Target, a glycoside hydrolase from an unclassified Ishigurovirus (possibly a single domain of it): MNPLDFMTNVKIDHHYRVGFSVILENDYECESWRDFLDTFRCEMGSLESSHKVRFNEHTETINDFEIVAPTTNVSNLYMVCSMVDNFLKNQGYMVDWGLDK

Starting antibody Fv, with the heavy chain (HC) and light chain (LC) each numbered sequentially: VH: EVQLQESGPSLVKPSQTLSLTCSVTGDSVANGLKSWIRKFPGNKLEYMGYINPRGFTDYHPSLKSRISITRDTSKNQYYLQLNSVTTEDTATYYCASGFLDVWGAGTTVTVSS VL: DIVLTQSPATLSVTPGDSVSLSCRASQSDYIVVHWYQQKSHESPRLLIKYDSILESGIPSRFSGSGSGTDFTLSINSVETEDFGMYFCQQDFKDPITFGGGTKLEIK

Co-folded model of the target and the binder:
């Protein structure tokens, strides 16, 4: 592992990244999440546009993603993370996320 | 269009269980977060916890040992149960939906001998 | 727990005045704030969400600003219907917490 991978909040890459994991505990929850994905992507696309953040889906899992913003945009990153957390909770999902994660 | 209304006793004795009902009209009780908030004398607000559309709950840490939030979709209601009340639980109790954008009218509960 | 300190505790104004209400967090980490109005004998009403986003149906004379630990609710040209209590609420760190409120009253 490159030591710089532990320093994702350091200004060398000039971006902060916040990882999210949607908690899916059984096949029913996984199926429900797959059915919701198009709606989720539309909402994330709206947030990317309005708040100058980037939404990146994980390539190997359906329930992992990250929100990325320049270090100069930390306030908007916090706001968008709260919006995404609240949006998912309001739809009935639980998420694990944080700047240190 | 979504409306919430609290109901329950206005007076509860110390050590008893406070039980409140929130009746939801205009939408399903399973749509969006359903929360309980209380306002103490002196205008201090406390977020107590929620139940989400899938039935998961999350509670304020100070209440976690004695609070329960449940729902009944057939009656379109959700409930607060607060065990072992003291006079410090005297407050106006509100139910609320979504991002706290829809609130009930509130019900005042006094805990007194 | 994050303590939100609202100031002033009471603000007496004449209709037509413009006012600013302050909400300050006890910790230096960034938070997200929402604003509520509560009139006498009414339930709270959401005014501003996510620091600065006006809730649908709220008059445009209300606005929110600030970031980090300092937040402001502004009311441009106060109307008689605006008198009551105003609360800020943080929505980033558990447990979510409310400020102690500012009472806006007629002079």
């Amino acid at each position: 592992m490159n030591p710089l991978d532990f320093m994702t909040n350091v200004k060398i890459d000039h971006h902060y990244r916040v990882g999210f994991s949607v908690i899916l505990e059984n096949d029913y929850e996984c199926e429900s999440w797959r059915d919701f994905l198009d709606t989720f992507r539309c909402e994330m696309g709206s947030l990317e546009s309005s708040h100058k953040v980037r939404f990146n889906e994980h390539t190997e899992t359906i329930n992992d993603f990250e929100i990325v913003a320049p270090t100069t945009n930390v306030s908007n990153l916090y706001m968008v993370c709260s919006m995404v957390d609240n949006f998912l909770k309001n739809q009935g999902y639980m998420v694990d996320w944080g700047l240190d994660k | 269009e979504v409306q919430l209304q609290e109901s329950g006793p206005s007076l509860v004795k110390p050590s008893q269980t406070l039980s409140l009902t929130c009746s939801v009209t205009g939408d399903s009780v399973a749509n969006g977060l359903k929360s309980w908030i209380r306002k103490f004398p002196g205008n201090k607000l406390e977020y107590m916890g929620y139940i989400n559309p899938r039935g998961f709950t999350d509670y304020h840490p100070s209440l976690k040992s004695r609070i329960s939030i449940t729902r009944d979709t057939s009656k379109n209601q959700y409930y607060l149960q607060l065990n072992s009340v003291t006079t410090e639980d005297t407050a106006t109790y509100y139910c609320a939906s979504g991002f706290l954008d829809v609130w009930g009218a509130g019900t005042t509960v006094t805990v007194s001998s | 727990d994050i303590v939100l300190t609202q100031s002033p505790a009471t603000l007496s104004v004449t209709p037509g005045d413009s006012v600013s209400l302050s909400c300050r967090a006890s910790q230096s980490d960034y938070i997200v704030v929402h604003w509520y109005q509560q009139k006498s004998h009414e339930s709270p009403r959401l005014l501003i969400k996510y620091d600065s986003i006006l809730e649908s149906g709220i008059p445009s004379r209300f606005s929110g600003s600030g970031s980090g630990t300092d937040f402001t609710l502004s009311i441009n040209s106060v109307e008689t219907e605006d008198f009551g209590m105003y609360f800020c609420q943080q929505d980033f760190k558990d447990p979510i917490t409310f400020g102690g409120g500012t009472k806006l009253e007629i002079k």

All structures and outcomes here are computed predictions, and none has been checked by experiment.

## Variant 1: HC 54 and LC 92

HC R54I/LC F92L is predicted to diminish binding sharply relative to the starting design. In that design, HC Arg54 in CDR-H2 hydrogen-bonds to the target's Ser32, Tyr93 and Gly92 backbone, while LC Phe92 in CDR-L3 lies against the target's Tyr78 and Trp97. The variant cannot be placed reliably, so its contacts are unknown. Isoleucine has no side-chain hydrogen-bond donors and leucine offers less flat surface than phenylalanine, so either loss could matter. The starting design remains the incumbent, the best so far.

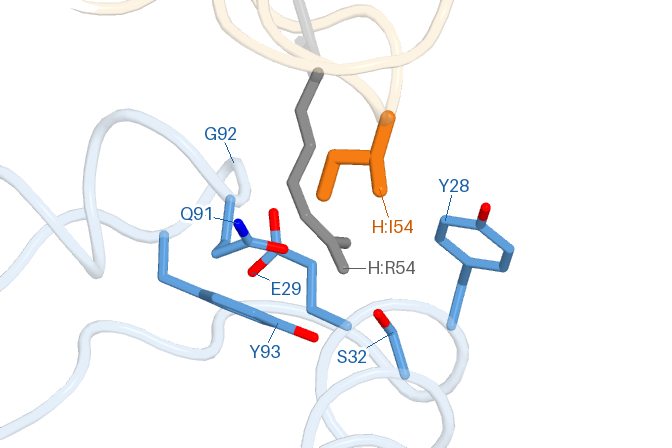
HC R54I near the target's Ser32, Gly92 and Tyr93, with the old side chain gray, the new one orange and target residues blue. Only one of the repeated predictions is pictured each time, with dashes for its possible hydrogen bonds; the text goes by what most predictions agree on, which may be fewer bonds.

## Variant 2: HC 50 and HC 99

With HC Y50F/F99Q, computed binding goes up. HC Tyr50 only grazes the target's Lys89 and Met94, whereas phenylalanine packs against both. In CDR-H3 the trend is reversed: HC Phe99 rests on the target's Asn86 and Asn90, and glutamine hardly reaches them. Elsewhere, HC Leu33 gains packing on target Asn90, LC Val32 gains it on target Tyr78, and LC Asp91 adds a hydrogen bond to target Ser82.

Dropping the hydroxyl may let the HC 50 ring settle against methionine and the hydrocarbon stem of lysine, although the two replacements cannot be judged separately. Both carry forward in the new incumbent.

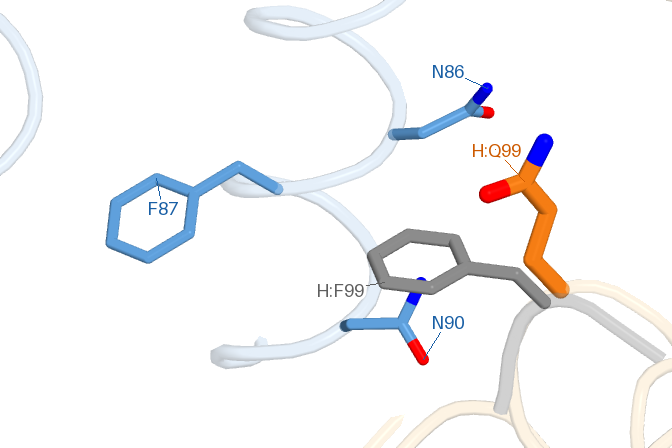
HC F99Q beside the target's Asn86, Phe87 and Asn90.

## Variant 3: HC 33 and LC 50

HC L33F/LC Y50K ranks far lower than the incumbent. HC Leu33 in CDR-H1 sits against the target's Lys89 and Asn90, with a backbone hydrogen bond to the latter. LC Tyr50 in CDR-L2 covers Met79, Ser82 and Met83 on a target helix and hydrogen-bonds to Asn86. No dependable binding mode emerges for the variant. Phenylalanine may crowd the first site, and lysine brings a charge to the methionine-rich second. Neither is kept.

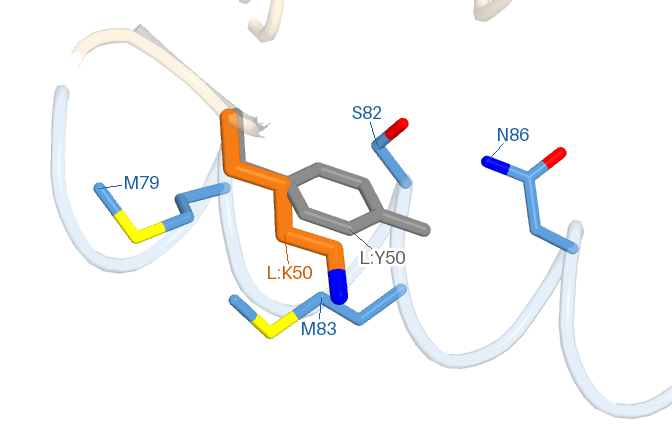
LC Y50K, with the variant overlaid on the earlier design's pose, near the target's Met79, Ser82, Met83 and Asn86.

## Variant 4: HC 56

HC F56K is predicted to boost binding. The phenylalanine at this CDR-H2 position packs only on the target's Met94. Lysine preserves that contact and adds salt bridges to the target's Glu25, in a loop, and Glu29, in a helix. The site appears to suit a side chain whose hydrocarbon stem can lie along the methionine while its positive tip reaches the acids. This lone replacement accounts for the gain, and the variant becomes the incumbent.

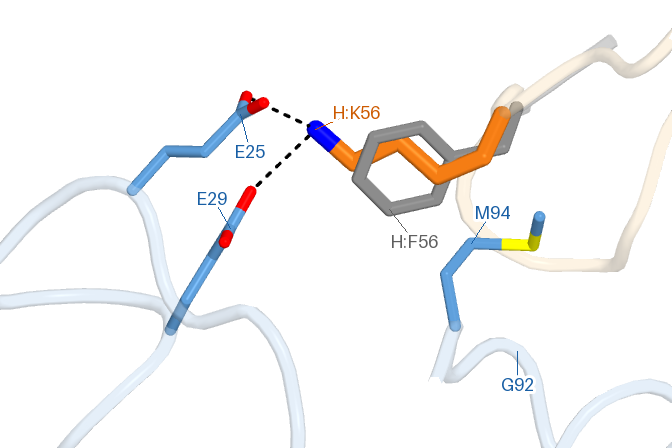
HC F56K with the target's Glu25, Glu29 and Met94.

## Variant 5: HC 52 and LC 51

The modelled interface holds about level with HC N52M/LC D51Y. HC Asn52 packs on the target's Gly92 and hydrogen-bonds to its backbone; methionine gives up the bond but touches both Gly92 and Met94. In CDR-L2, tyrosine packs on target Met79, which LC Asp51 only brushes. Meanwhile, HC Phe50 loses its packing on target Lys89, and HC Lys56 its packing on target Met94. The gains and losses plausibly cancel, and the incumbent stands.

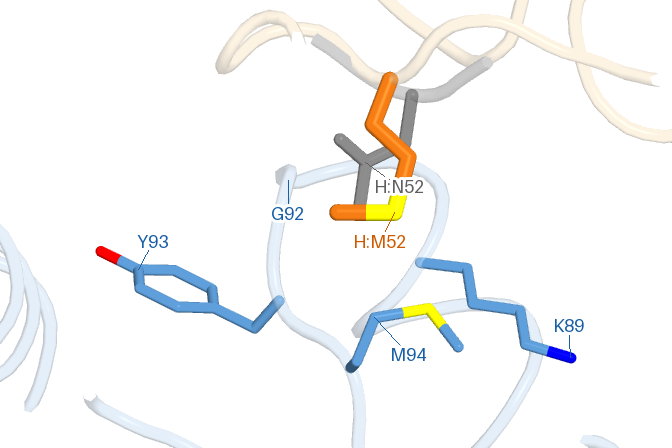
HC N52M near the target's Gly92, Tyr93 and Met94.

## Variant 6: LC 92

LC F92Y leaves computed binding essentially unchanged. Phenylalanine contacts the target's Tyr78 and Trp97, while tyrosine retains only Tyr78. The site evidently tolerates a hydroxyl, and the Trp97 contact seems dispensable, at least while an aromatic ring stays against Tyr78. The incumbent keeps LC Phe92.

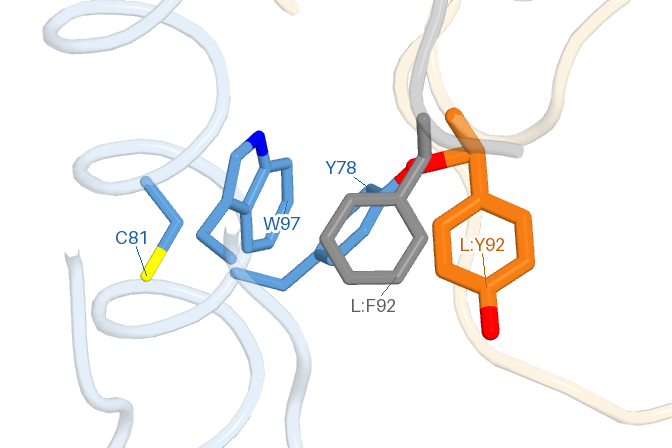
LC F92Y beside the target's Tyr78, Cys81 and Trp97.

## Variant 7: LC 50

The modelled interface deteriorates severely with LC Y50R. Tyrosine's packing on the target's Met79, Ser82 and Met83 and its hydrogen bond to Asn86 give way to a complex with no trustworthy pose. Arginine can donate hydrogen bonds, but its flexible, charged side chain is probably a poor substitute for a neutral ring on this surface. Changing LC 50 alone is thus enough to cause a large predicted loss, which also makes it a likely contributor in variant 3. The tyrosine stays.

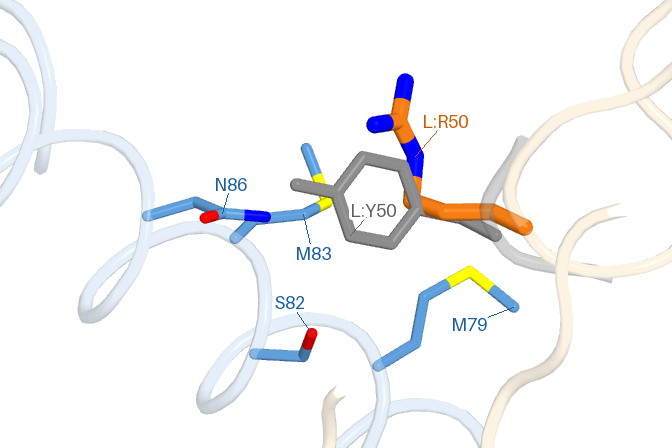
LC Y50R at the target's Met79, Ser82, Met83 and Asn86.

## Variant 8: LC 30

LC Y30E is expected to hurt binding. In the incumbent, this CDR-L1 tyrosine lies against the target's helical Val74 and Tyr78. Glutamate keeps the Tyr78 contact and forms a hydrogen bond to target Ser75, but no longer covers Val74. The new bond apparently does not repay the lost nonpolar packing and the cost of bringing a carboxylate partly out of water. The replacement is dropped.

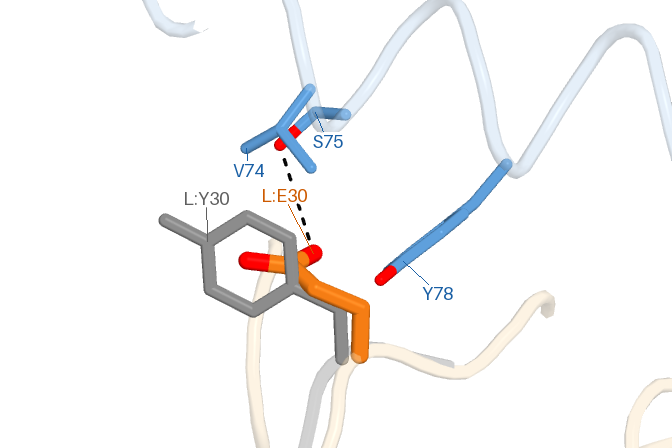
LC Y30E next to the target's Val74, Ser75 and Tyr78.

## Variant 9: HC 32 and LC 50

Computed binding goes down steeply for HC G32V/LC Y50K. HC Gly32 in CDR-H1 makes only a glancing contact with the target's Asn90, and the variant's placement is too uncertain to show what valine does there. A branched side chain could strain the loop. However, lysine again removes the LC Tyr50 ring from the target's Met79 and Met83, and by analogy with arginine that could explain the whole loss. The incumbent is unchanged.

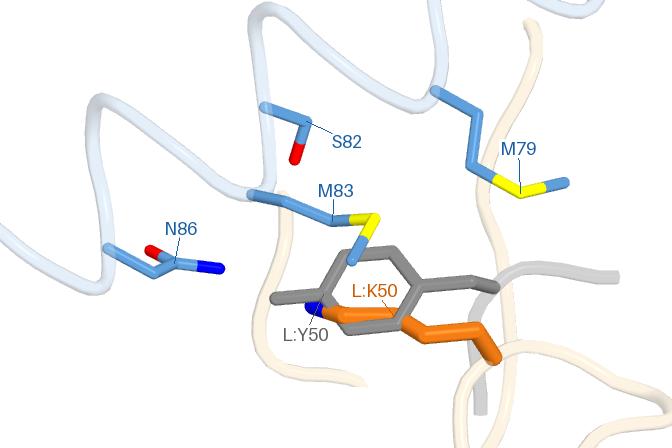
LC Y50K alongside the target's Met79, Ser82, Met83 and Asn86.

## Variant 10: HC 58

HC D58S ranks about even with the incumbent. Aspartate and serine both just skim the target's Met94 from this CDR-H2 position. Removing the negative charge neither makes nor breaks a notable contact, which suggests a peripheral site. The aspartate is retained.

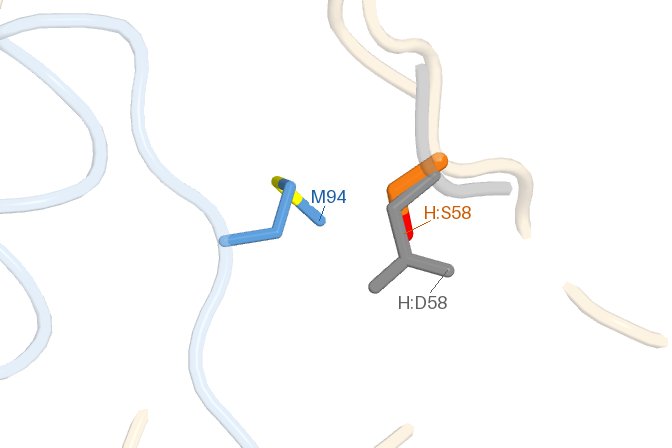
HC D58S near the target's Met94.

## Variant 11: HC 54 and LC 91

HC R54L/LC D91H is predicted to diminish binding. In the incumbent, HC Arg54 forms a salt bridge with the target's Glu29 and a hydrogen bond to the Gly92 backbone. Leucine loses both, though it still packs on target Gly92 and Tyr93 and picks up Tyr28. LC Asp91 in CDR-L3 hydrogen-bonds to target Asn86, whereas histidine only brushes the target's Ser82, Asp85 and Lys89. LC Tyr30 also gains packing on target Leu99, while LC Phe92 loses it on target Tyr78.

The loss of polar contacts at both sites is a plausible cause, but their shares are unknown. Neither replacement carries forward.

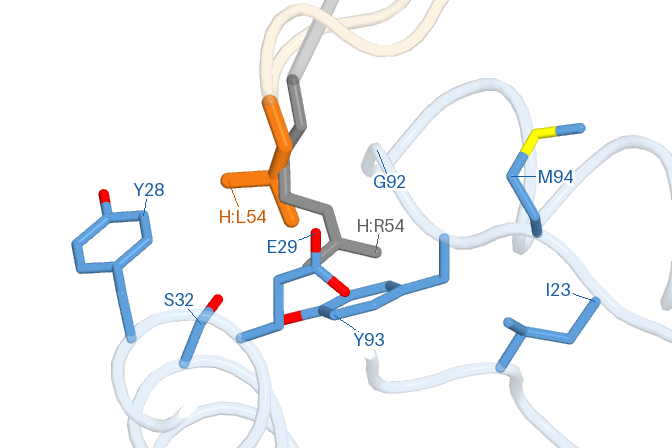
HC R54L among the target's Tyr28, Glu29, Gly92 and Tyr93.

## Variant 12: HC 33 and LC 50

HC L33Q/LC Y50L is expected to hurt binding badly. The model finds no convincing arrangement for the complex. Glutamine puts a polar amide where HC Leu33 packs on the target's Lys89 and Asn90. Leucine at LC 50 should be chemically compatible with the target's methionines, but it lacks both the ring and the hydroxyl that can reach Asn86. Hydrophobicity alone may therefore be insufficient there, although the HC replacement clouds that reading. The incumbent stays.

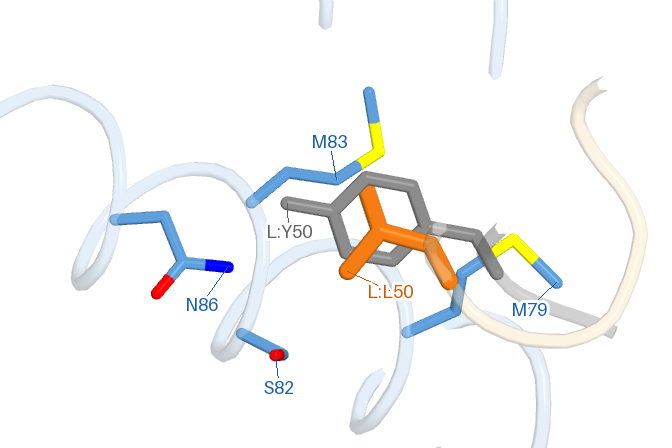
LC Y50L facing the target's Met79, Ser82, Met83 and Asn86.

## Variant 13: HC 33 and LC 50

HC L33M/LC Y50H ranks much lower than the incumbent. Methionine at HC 33 keeps leucine's packing on the target's Lys89 and its backbone hydrogen bond to Asn90, but loses the packing on Asn90. Histidine at LC 50 still covers the target's Met79, Ser82 and Met83, yet hydrogen-bonds to Ser82 instead of Asn86. HC Phe50 also slips off target Lys89.

These modest shifts do not fully explain so large a drop. They are consistent with tyrosine's size and its reach to Asn86 being important, without proving it. Both replacements are discarded.

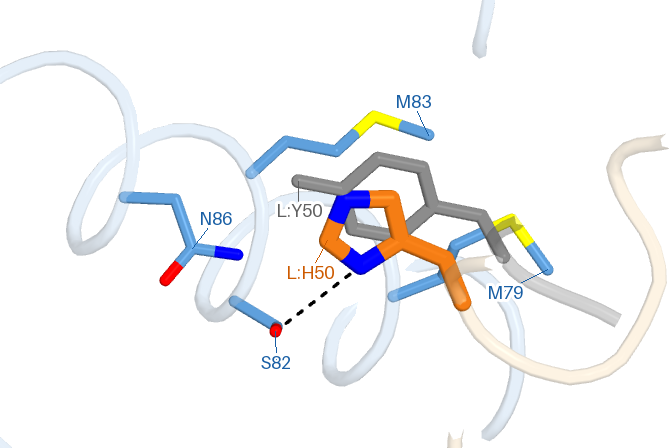
LC Y50H against the target's Met79, Ser82, Met83 and Asn86.

## Variant 14: HC 33 and LC 92

With HC L33R/LC F92V, the modelled interface deteriorates drastically. No reliable pose is available to compare with the incumbent's. Arginine at HC 33 would put a positive charge beside the target's Lys89, where leucine packs, and valine is probably too short to match LC Phe92 against the target's Tyr78 and Trp97. As in variant 1, a large loss accompanies removal of the LC 92 ring, but again a second replacement could be responsible. Neither is adopted.

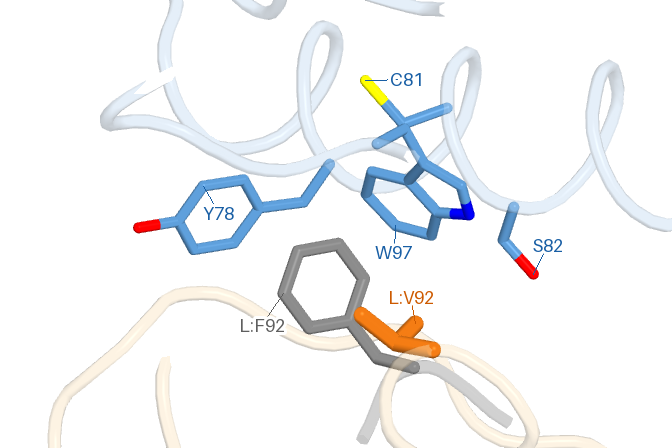
LC F92V, with the variant overlaid on the earlier design's pose, near the target's Tyr78 and Trp97.

## Variant 15: HC 98 and LC 53

HC G98P/LC I53F makes little difference to computed binding. HC Gly98 in CDR-H3 grazes the target's Asn90, while proline has no consistent target contact. In CDR-L2, phenylalanine packs on target Met79 and Met83, where LC Ile53 only just meets Met83. HC Asn52 gains a hydrogen bond to the backbone of target Tyr93, and HC Gln99 shifts its packing from target Asn86 to Asn90. As in variant 5, an extra ring on the methionine patch brings no net gain in this pairing, so the incumbent stands.

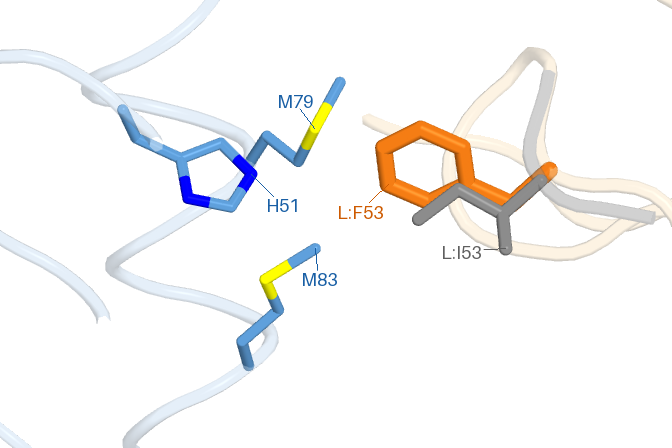
LC I53F near the target's His51, Met79 and Met83.

## Variant 16: HC 54 and LC 96

The modelled interface improves with HC R54K/LC I96K. Lysine at HC 54 keeps arginine's packing on the target's Gly92 and Tyr93, but loses its contact and salt bridge with Glu29 and its hydrogen bond to the Gly92 backbone. In CDR-L3, LC Ile96 has no lasting target contact, and lysine only lightly touches target Asn86. HC Asn52 gains the bond to the target's Tyr93 backbone.

The contacts do not clearly explain the gain, since that same bond appears in variant 15 without a net benefit, and neither lysine can be credited alone. The result does suggest that arginine's polar contacts are not essential, perhaps because HC Lys56 already engages target Glu29. Both replacements carry forward.

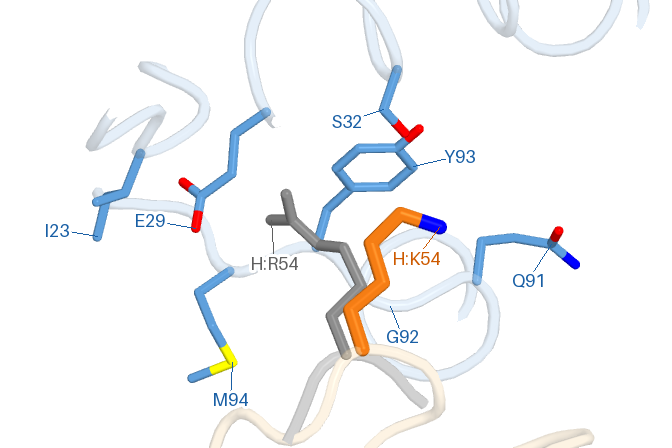
HC R54K near the target's Glu29, Gly92 and Tyr93.

## The resulting design

Variant 16 is the best overall, combining HC Y50F/R54K/F56K/F99Q with LC I96K. It ranks far higher than the starting design, and its interface is predicted with confidence.

Its sequence is: VH: EVQLQESGPSLVKPSQTLSLTCSVTGDSVANGLKSWIRKFPGNKLEYMGFINPKGKTDYHPSLKSRISITRDTSKNQYYLQLNSVTTEDTATYYCASGQLDVWGAGTTVTVSS VL: DIVLTQSPATLSVTPGDSVSLSCRASQSDYIVVHWYQQKSHESPRLLIKYDSILESGIPSRFSGSGSGTDFTLSINSVETEDFGMYFCQQDFKDPKTFGGGTKLEIK

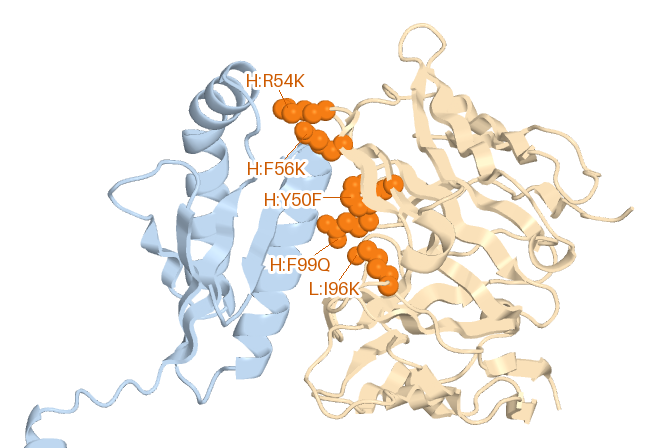
The whole final complex, with the target pale blue, the binder pale orange and the side chains that differ from the start as orange spheres.

## What the predictions favor

On the target helix running from Val74 to Asn90, the predictions favor LC aromatics supported by hydrogen bonds to Asn86. LC Tyr50 is the clearest case, covering the target's Met79 and Met83 while bonding to Asn86. Every variant that replaces it fares far worse, although only arginine is tested alone. LC 30 favors tyrosine over glutamate against target Val74 and Tyr78, and LC 92 accepts phenylalanine or tyrosine beside Tyr78. LC Asp91, bonded to target Ser82 and Asn86, and HC Leu33, packed on target Lys89 and Asn90, are also worth keeping, though the evidence comes only from paired replacements.

Around the target's Gly92 to Met94 and the nearby Glu25 and Glu29, the predictions favor long, positively charged side chains in CDR-H2. HC Lys56, which pairs with both acids, is the one gain traceable to a single replacement. The best design also has HC Phe50 on target Lys89 and Met94, HC Asn52 bonded to the target backbone, and HC Pro53 and Lys54 packed around target Gly92. Its HC Gln99 and LC Lys96 arrive in higher-ranking pairs, with their individual value unknown.

The changes to avoid are a charge in place of LC Tyr50 or LC Tyr30 and, more tentatively, an aliphatic residue at HC 54 or LC 92. Extra aromatic bulk at LC 51 or LC 53 and serine at HC 58 show no predicted advantage in the variants examined.